Biochemist: The target is a NifU C-terminal domain-containing protein from Microbacterium, of a family associated with iron-sulfur cluster assembly, and the binder is a nanobody.

Target sequence: MTTTLDDLQKMLSVDGYTLSVETDQDRTNAVITAGEGICSDCLVPKVVLTGMLAKALDVPADKISLEYPDDQTH

Starting nanobody: QVQLVESGGGLVQAGGSLRLSCAASGFEDDERFVAWFRRAPGKEREFVAAIELEDGTTFYTDSVKGRFTISRDHAKNTVSLQMNSLRPEDTAVYYCATPGPGRMRLYWGQGTRVTVSA

Backbone model:
Amino acid sequence: MTTTLDDLQKMLSVDGYTLSVETDQDRTNAVITAGEGICSDCLVPKVVLTGMLAKALDVPADKISLEYPDDQTH
Amino acid sequence: QVQLVESGGGLVQAGGSLRLSCAASGFEDDERFVAWFRRAPGKEREFVAAIELEDGTTFYTDSVKGRFTISRDHAKNTVSLQMNSLRPEDTAVYYCATPGPGRMRLYWGQGTRVTVSA
């Protein structure tokens, strides 16, 4: 089964996470935010989700920047 | 129901090897991954390795590349972490984790303790 971006967004949303993806010229910027009261460190490992995004978007993993909710400063 | 049971931890001298196992029931094939994390005393839990069940793609944190190998046994529905060339800094409680069906939030096992003596 091939997991699409929509599938990833749906699976994340079940537990209150929102995945936003923006692609500019040669970079893909993905950001995951957690809703109020949602565990910020309970997600899949960043490297795993980056790999899943690379397959879903058909882009190289090293061209993806992925931010997790607990990556925020202050 | 997804239940995760880690085994294989113990005491080993530096340079030695251990093989950890994660047994699970209720896994749905090909939609999931299994990851190993570890927590050293006084530190936060950190990612070690993962395997995607769909295609066998593996991931490793840099500090374990070339020393640890994650693998899956389809017949036993288990995931193993072969740890070679162990170092004292590998001392930790090791946890396996997997998301539930159709989810990305992780369920965790109880952990298995690994101690590597100098």

Where do they meet?

Structural biologist: At a largely hydrophobic patch formed by two target helices and the loop bearing Cys42 to Pro45. The nanobody covers it with its CDR loops and framework residues Phe37 and Phe47, numbered sequentially rather than by an antibody scheme. All structures and binding effects here are computed, not measured.

Biochemist: Taking that nanobody as the template, what does mutating its threonine 57 to valine do?

Structural biologist: It is predicted to be neutral, so the template stays. Thr57 in CDR2 hydrogen bonds to target Lys55, whereas valine lacks the hydroxyl and makes no lasting contact. That bond appears dispensable.

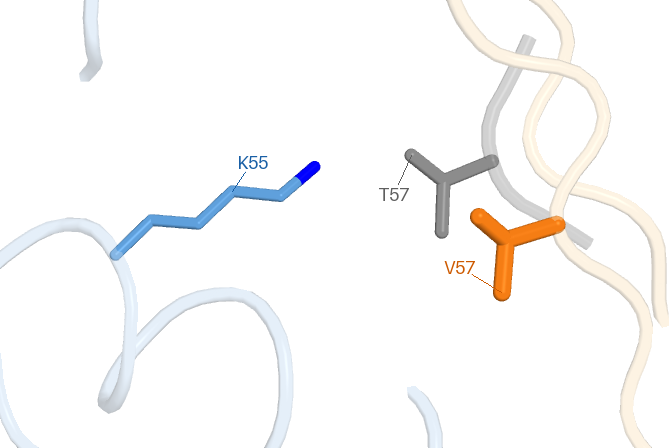
Threonine 57 to valine near target Lys55, with the old side chain gray, the new one orange and the target blue. Here and below, any dashes link polar atoms that lie close in one sampled model; the text follows the consensus of the predictions, so the two can differ.

Biochemist: And glutamate 52 to methionine?

Structural biologist: Predicted affinity is about unchanged, and the template stands. This CDR2 position trades a salt bridge with target Lys55 for nonpolar contact with target Met52, possibly an even exchange.

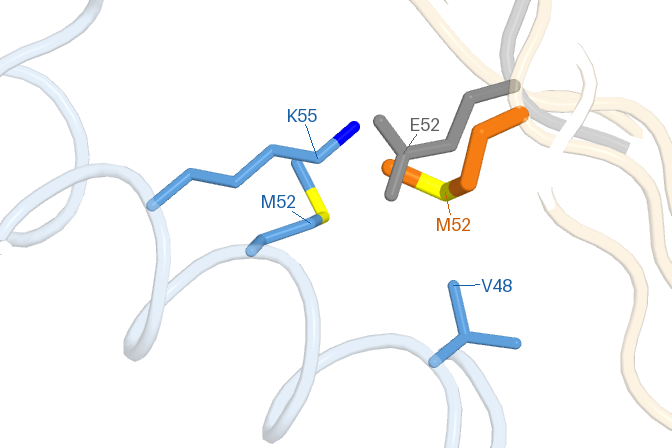
Glutamate 52 to methionine, with target Val48, Met52 and Lys55.

Biochemist: What about arginine 103 to histidine, in CDR3?

Structural biologist: This mutant scores about level with the template and isn't kept. Arginine lies against target Val14 and forms a salt bridge with Asp15; histidine hydrogen bonds to Asp15 instead. The backbones of binder Met104 and Arg105 also gain bonds to that aspartate, while Met104 loses contact with target Met52. The new polar contacts may compensate for the missing bridge.

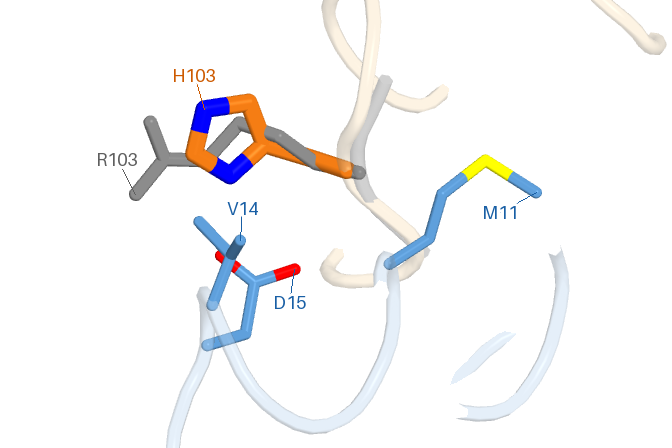
Arginine 103 to histidine, with target Met11, Val14 and Asp15.

Biochemist: Proline 99 to threonine, together with methionine 104 to leucine?

Structural biologist: Predicted binding is stronger, and this becomes the template. Thr99 grazes target Val44, where proline has no stable contact. Like methionine, Leu104 nestles among target Met11, Leu12, Val44 and Met52 and shares a backbone hydrogen bond with Val44. The less flexible leucine may suit that pocket, or losing proline may relax CDR3, but neither mutation can take the credit alone.

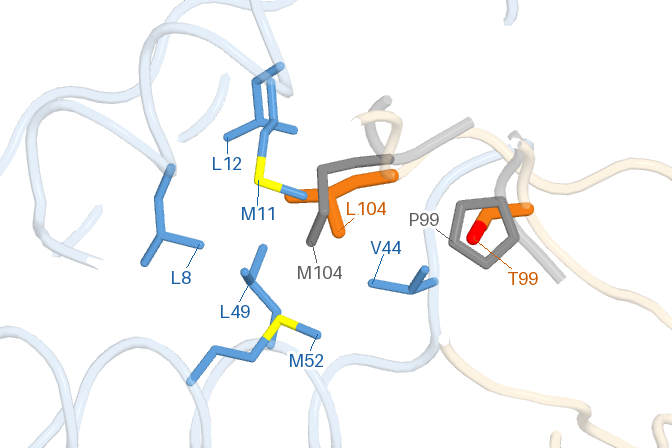
Proline 99 to threonine and methionine 104 to leucine, with target Met11, Leu12, Val44 and Met52.

Biochemist: Threonine 99 to isoleucine with arginine 103 to leucine?

Structural biologist: The pair scores below the template and is dropped. The mutant can't be placed reliably, so its contacts are unknown. Leucine cannot reproduce the salt bridge to target Asp15, though the larger residue at 99 could also contribute.

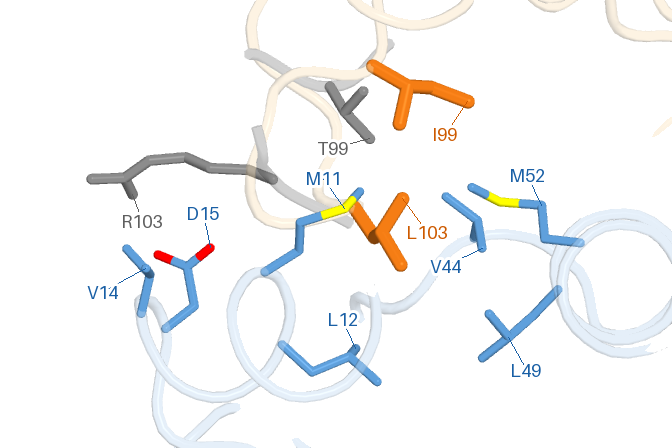
Threonine 99 to isoleucine and arginine 103 to leucine, with target Val14, Asp15 and Val44.

Biochemist: How does glutamate 31 to leucine fare?

Structural biologist: The modelled interaction is about as strong as before, leaving the template unchanged. Neither side chain at this CDR1 position consistently reaches the target. Neighbouring binder Arg32 gains contact with target Met11, without evident benefit.

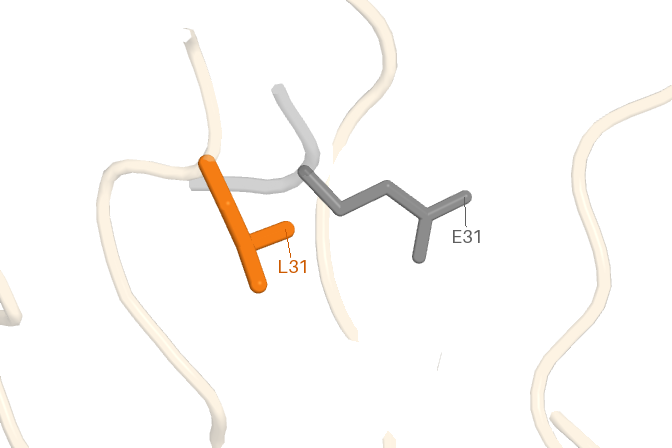
Glutamate 31 to leucine, with no target residue close enough to draw.

Biochemist: Glycine 102 to glutamine, plus arginine 105 to glycine?

Structural biologist: Predicted affinity decreases, so neither is kept. In the template, Gly102 brushes target Met11, and Arg105 rests against target Asp15 and Cys42. The mutant's arrangement is uncertain, but it lacks that arginine side chain, and moving a glycine may alter the loop's shape.

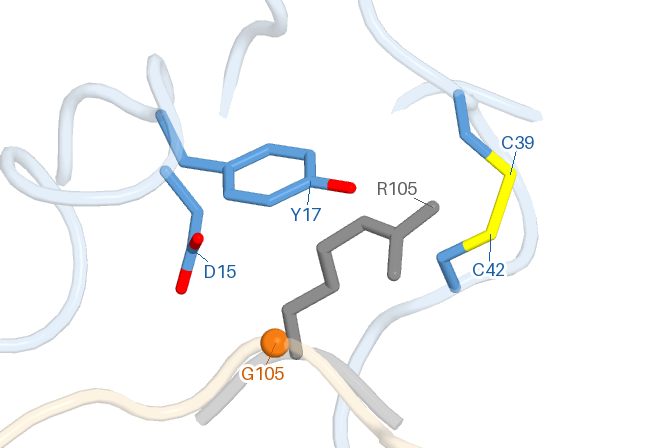
Arginine 105 to glycine, with target Asp15, Tyr17, Cys39 and Cys42.

Biochemist: And glycine 102 to lysine with leucine 104 to glycine?

Structural biologist: That is predicted to be strongly deleterious, and the template stays. No dependable complex emerges. Glycine has no side chain to fill the hydrophobic pocket Leu104 occupies, a likely cost, although lysine near target Met11 may add to it.

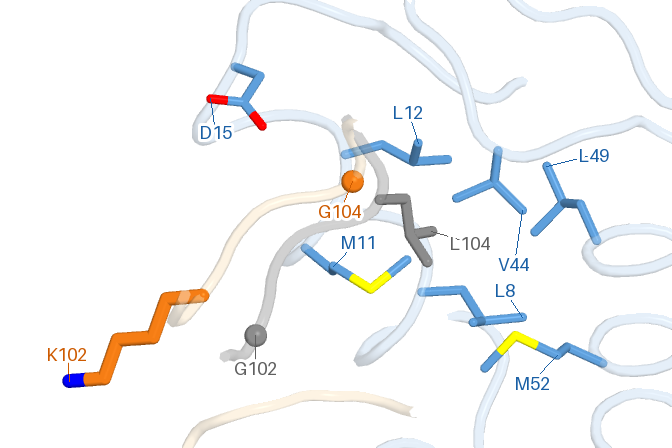
Glycine 102 to lysine and leucine 104 to glycine, with target Met11, Leu12, Val44 and Met52.

Biochemist: In CDR2, what of glutamate 52 to phenylalanine and glutamate 54 to alanine?

Structural biologist: The mutant scores above the template and replaces it. Beforehand, Glu52 only skims target Val48 and Lys55, and Glu54 has no persistent contact. Neither replacement engages the target steadily in this prediction, so the contacts don't explain the gain. Removing two negative charges near an acidic protein might help.

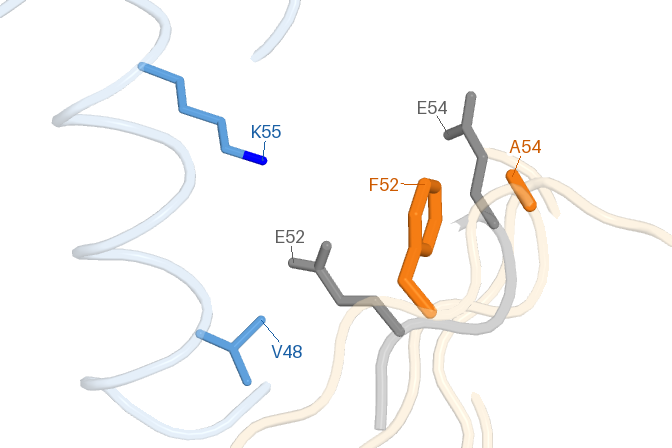
Glutamate 52 to phenylalanine and glutamate 54 to alanine, with target Val48 and Lys55.

Biochemist: Threonine 99 to tyrosine?

Structural biologist: Predicted binding is much weaker, so threonine remains. It sits at the edge of target Val44, while the tyrosine mutant has no trustworthy placement. There is probably too little room for an aromatic ring.

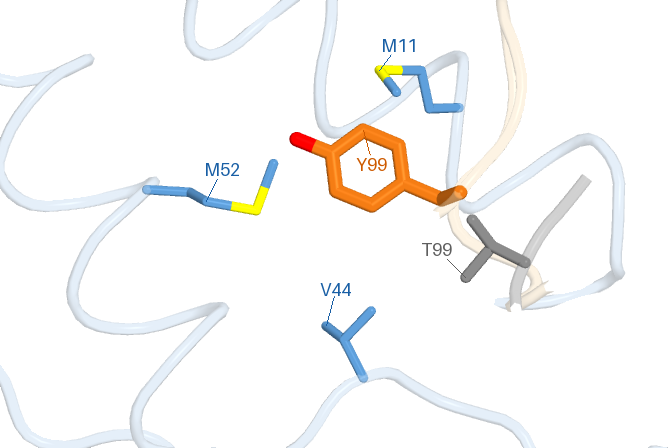
Threonine 99 to tyrosine, with target Met11, Val44 and Met52.

Biochemist: What happens with arginine 103 to alanine and leucine 104 to aspartate?

Structural biologist: They score far below the template and are discarded. The binding geometry is unresolved, but alanine cannot pair with target Asp15, and aspartate would bring a charge into the nonpolar pocket around target Leu12 and Val44. Either could be costly.

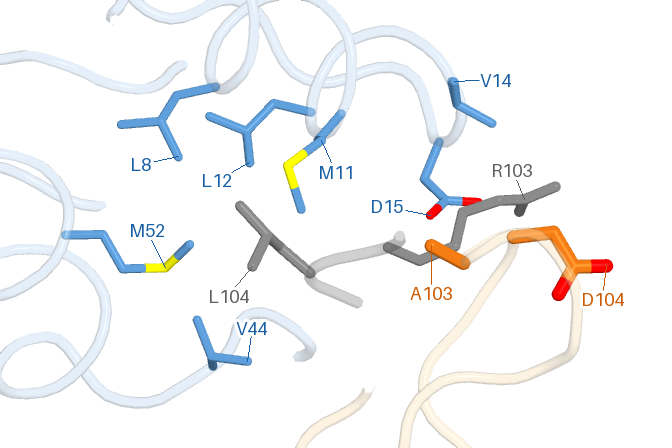
Arginine 103 to alanine and leucine 104 to aspartate, laid onto the template's pose, with target Leu12, Asp15 and Val44.

Biochemist: Phenylalanine 33 to serine, with phenylalanine 59 to isoleucine?

Structural biologist: Predicted affinity decreases sharply, and the template is retained. Phe33 in CDR1 covers target Val44, Val48 and Met52, and Phe59 in CDR2 meets Val48. With no credible model of the mutant complex, I can only infer that a small polar serine and a smaller residue at 59 cover this greasy surface poorly.

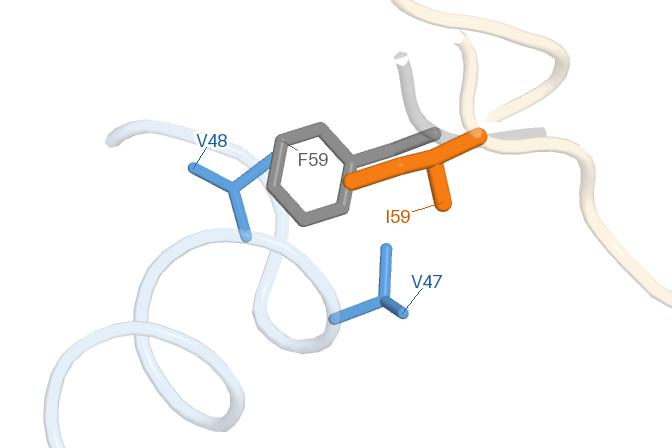
Phenylalanine 59 to isoleucine, with target Val47 and Val48.

Biochemist: And arginine 103 to leucine by itself?

Structural biologist: The modelled interaction gets much weaker, so arginine stays. Leucine touches target Met11 but gives up Val14 and the Asp15 salt bridge. Since histidine hydrogen bonds to Asp15 and is tolerated in the starting design, this position seems to need a polar partner for that aspartate.

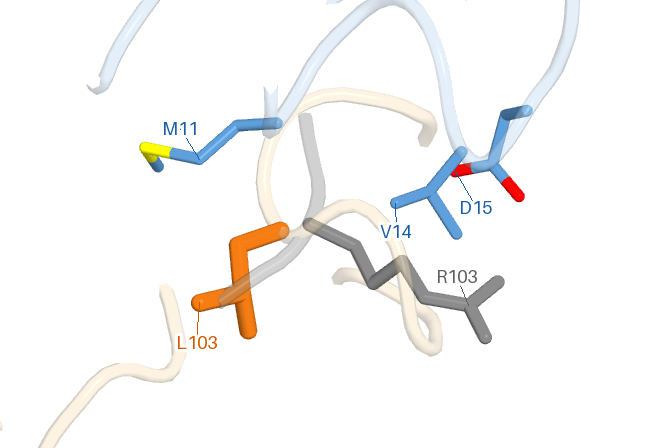
Arginine 103 to leucine, with target Met11, Val14 and Asp15.

Biochemist: How about phenylalanine 33 to leucine?

Structural biologist: It is predicted to be beneficial and joins the template. Leucine keeps the contacts with target Val44 and Val48 but loses Met52. That loss doesn't explain an improvement, though a branched aliphatic side chain may fit the valines more comfortably than a ring.

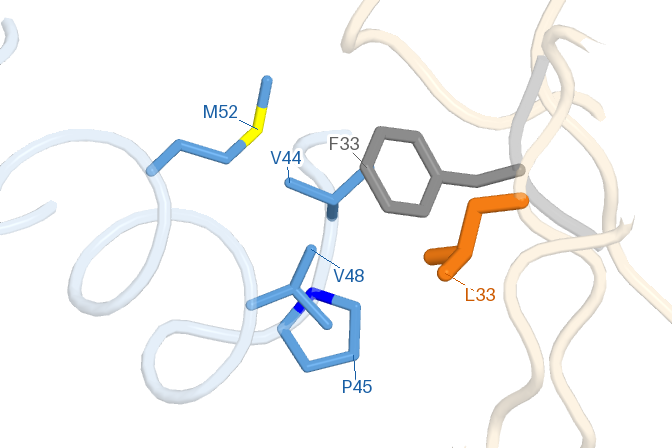
Phenylalanine 33 to leucine, with target Val44, Pro45, Val48 and Met52.

Biochemist: Threonine 99 to leucine?

Structural biologist: This scores far below the template and is set aside. Leu99 presses against target Val44 more fully than threonine does, but binder Leu33 loses its own contact there. The two may compete for space, consistent with the tyrosine result.

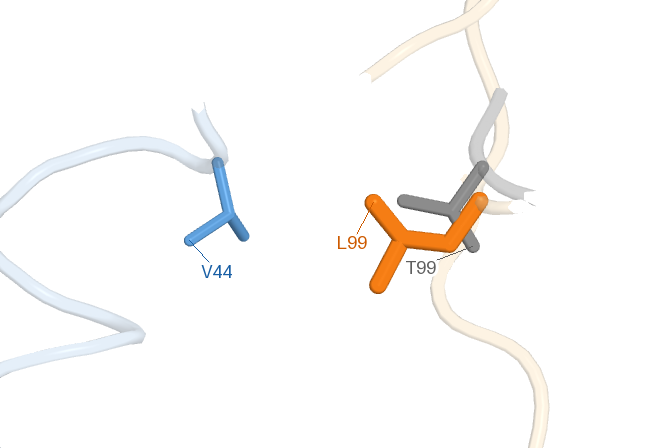
Threonine 99 to leucine, with target Val44.

Biochemist: Leucine 104 to phenylalanine, together with arginine 105 to serine?

Structural biologist: Predicted binding is far weaker, and neither is adopted. Phe104 keeps leucine's contacts and also reaches target Leu8 and Leu49. Ser105 hydrogen bonds to target Asp15 but loses arginine's contacts with Tyr17 and Cys42, and binder Leu106 comes away from target Leu43. The ring may shift the loop, or the arginine may be missed; touching more of the pocket doesn't guarantee a gain.

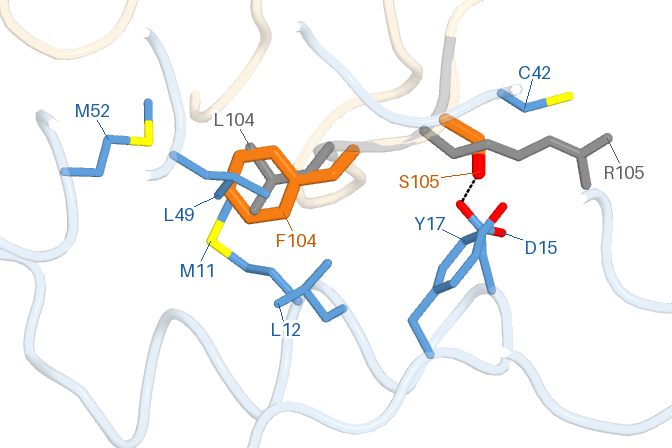
Leucine 104 to phenylalanine and arginine 105 to serine, with target Leu12, Asp15, Tyr17, Cys42 and Leu49.

Biochemist: And leucine 104 to isoleucine with leucine 106 to phenylalanine?

Structural biologist: The combination is predicted to be strongly deleterious, so the template holds. Binder Leu104 and Leu106 form backbone hydrogen bonds with target Val44 and Cys42 respectively, and Leu106 lies against Leu43 and Val44. The mutant has no reliable placement. Branching nearer the backbone at 104, or extra bulk at 106, could disturb that pairing.

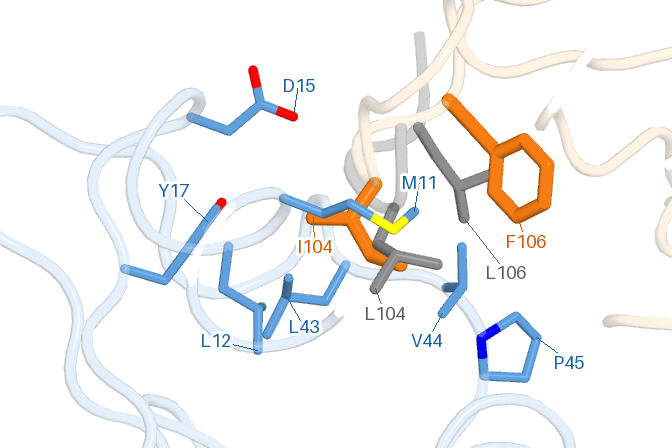
Leucine 104 to isoleucine and leucine 106 to phenylalanine, with target Met11, Leu12, Leu43 and Val44.

Biochemist: Which design comes out best overall?

Structural biologist: The one combining phenylalanine 33 to leucine, glutamate 52 to phenylalanine, glutamate 54 to alanine, proline 99 to threonine and methionine 104 to leucine. It scores far above the start, with moderate confidence in its predicted interface. In this model, binder Phe52 does rest against target Val48.

Final sequence: QVQLVESGGGLVQAGGSLRLSCAASGFEDDERLVAWFRRAPGKEREFVAAIFLADGTTFYTDSVKGRFTISRDHAKNTVSLQMNSLRPEDTAVYYCATTGPGRLRLYWGQGTRVTVSA

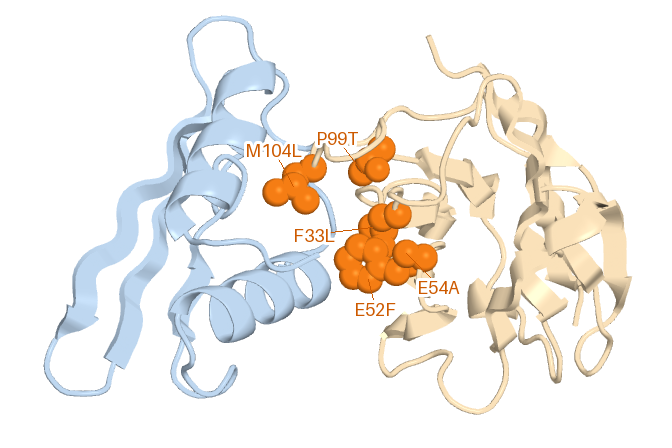
The whole final complex, with the target pale blue, the binder pale orange and side chains that differ from the start as orange spheres.

Biochemist: So what does this target want from a binder?

Structural biologist: The predictions favor a CDR3 whose backbone pairs with target Cys42 and Val44, with Leu104 in the hydrophobic pocket and Leu106 alongside. They favor a polar partner for target Asp15 at binder position 103, and retaining Arg105 against target Asp15, Tyr17 and Cys42. Binder Leu33 and phenylalanines 37, 47, 52 and 59 supply hydrophobic cover for target Val44, Pro45, Val47 and Val48, while individual polar contacts to target Lys55 seem optional.

The clearest things to avoid are bulk at binder position 99, where threonine fits, and leucine at 103. The predictions also disfavor serine at 33, a short residue at 105, and emptying, charging or reshaping the leucine site at 104, though those warnings rest on paired mutations.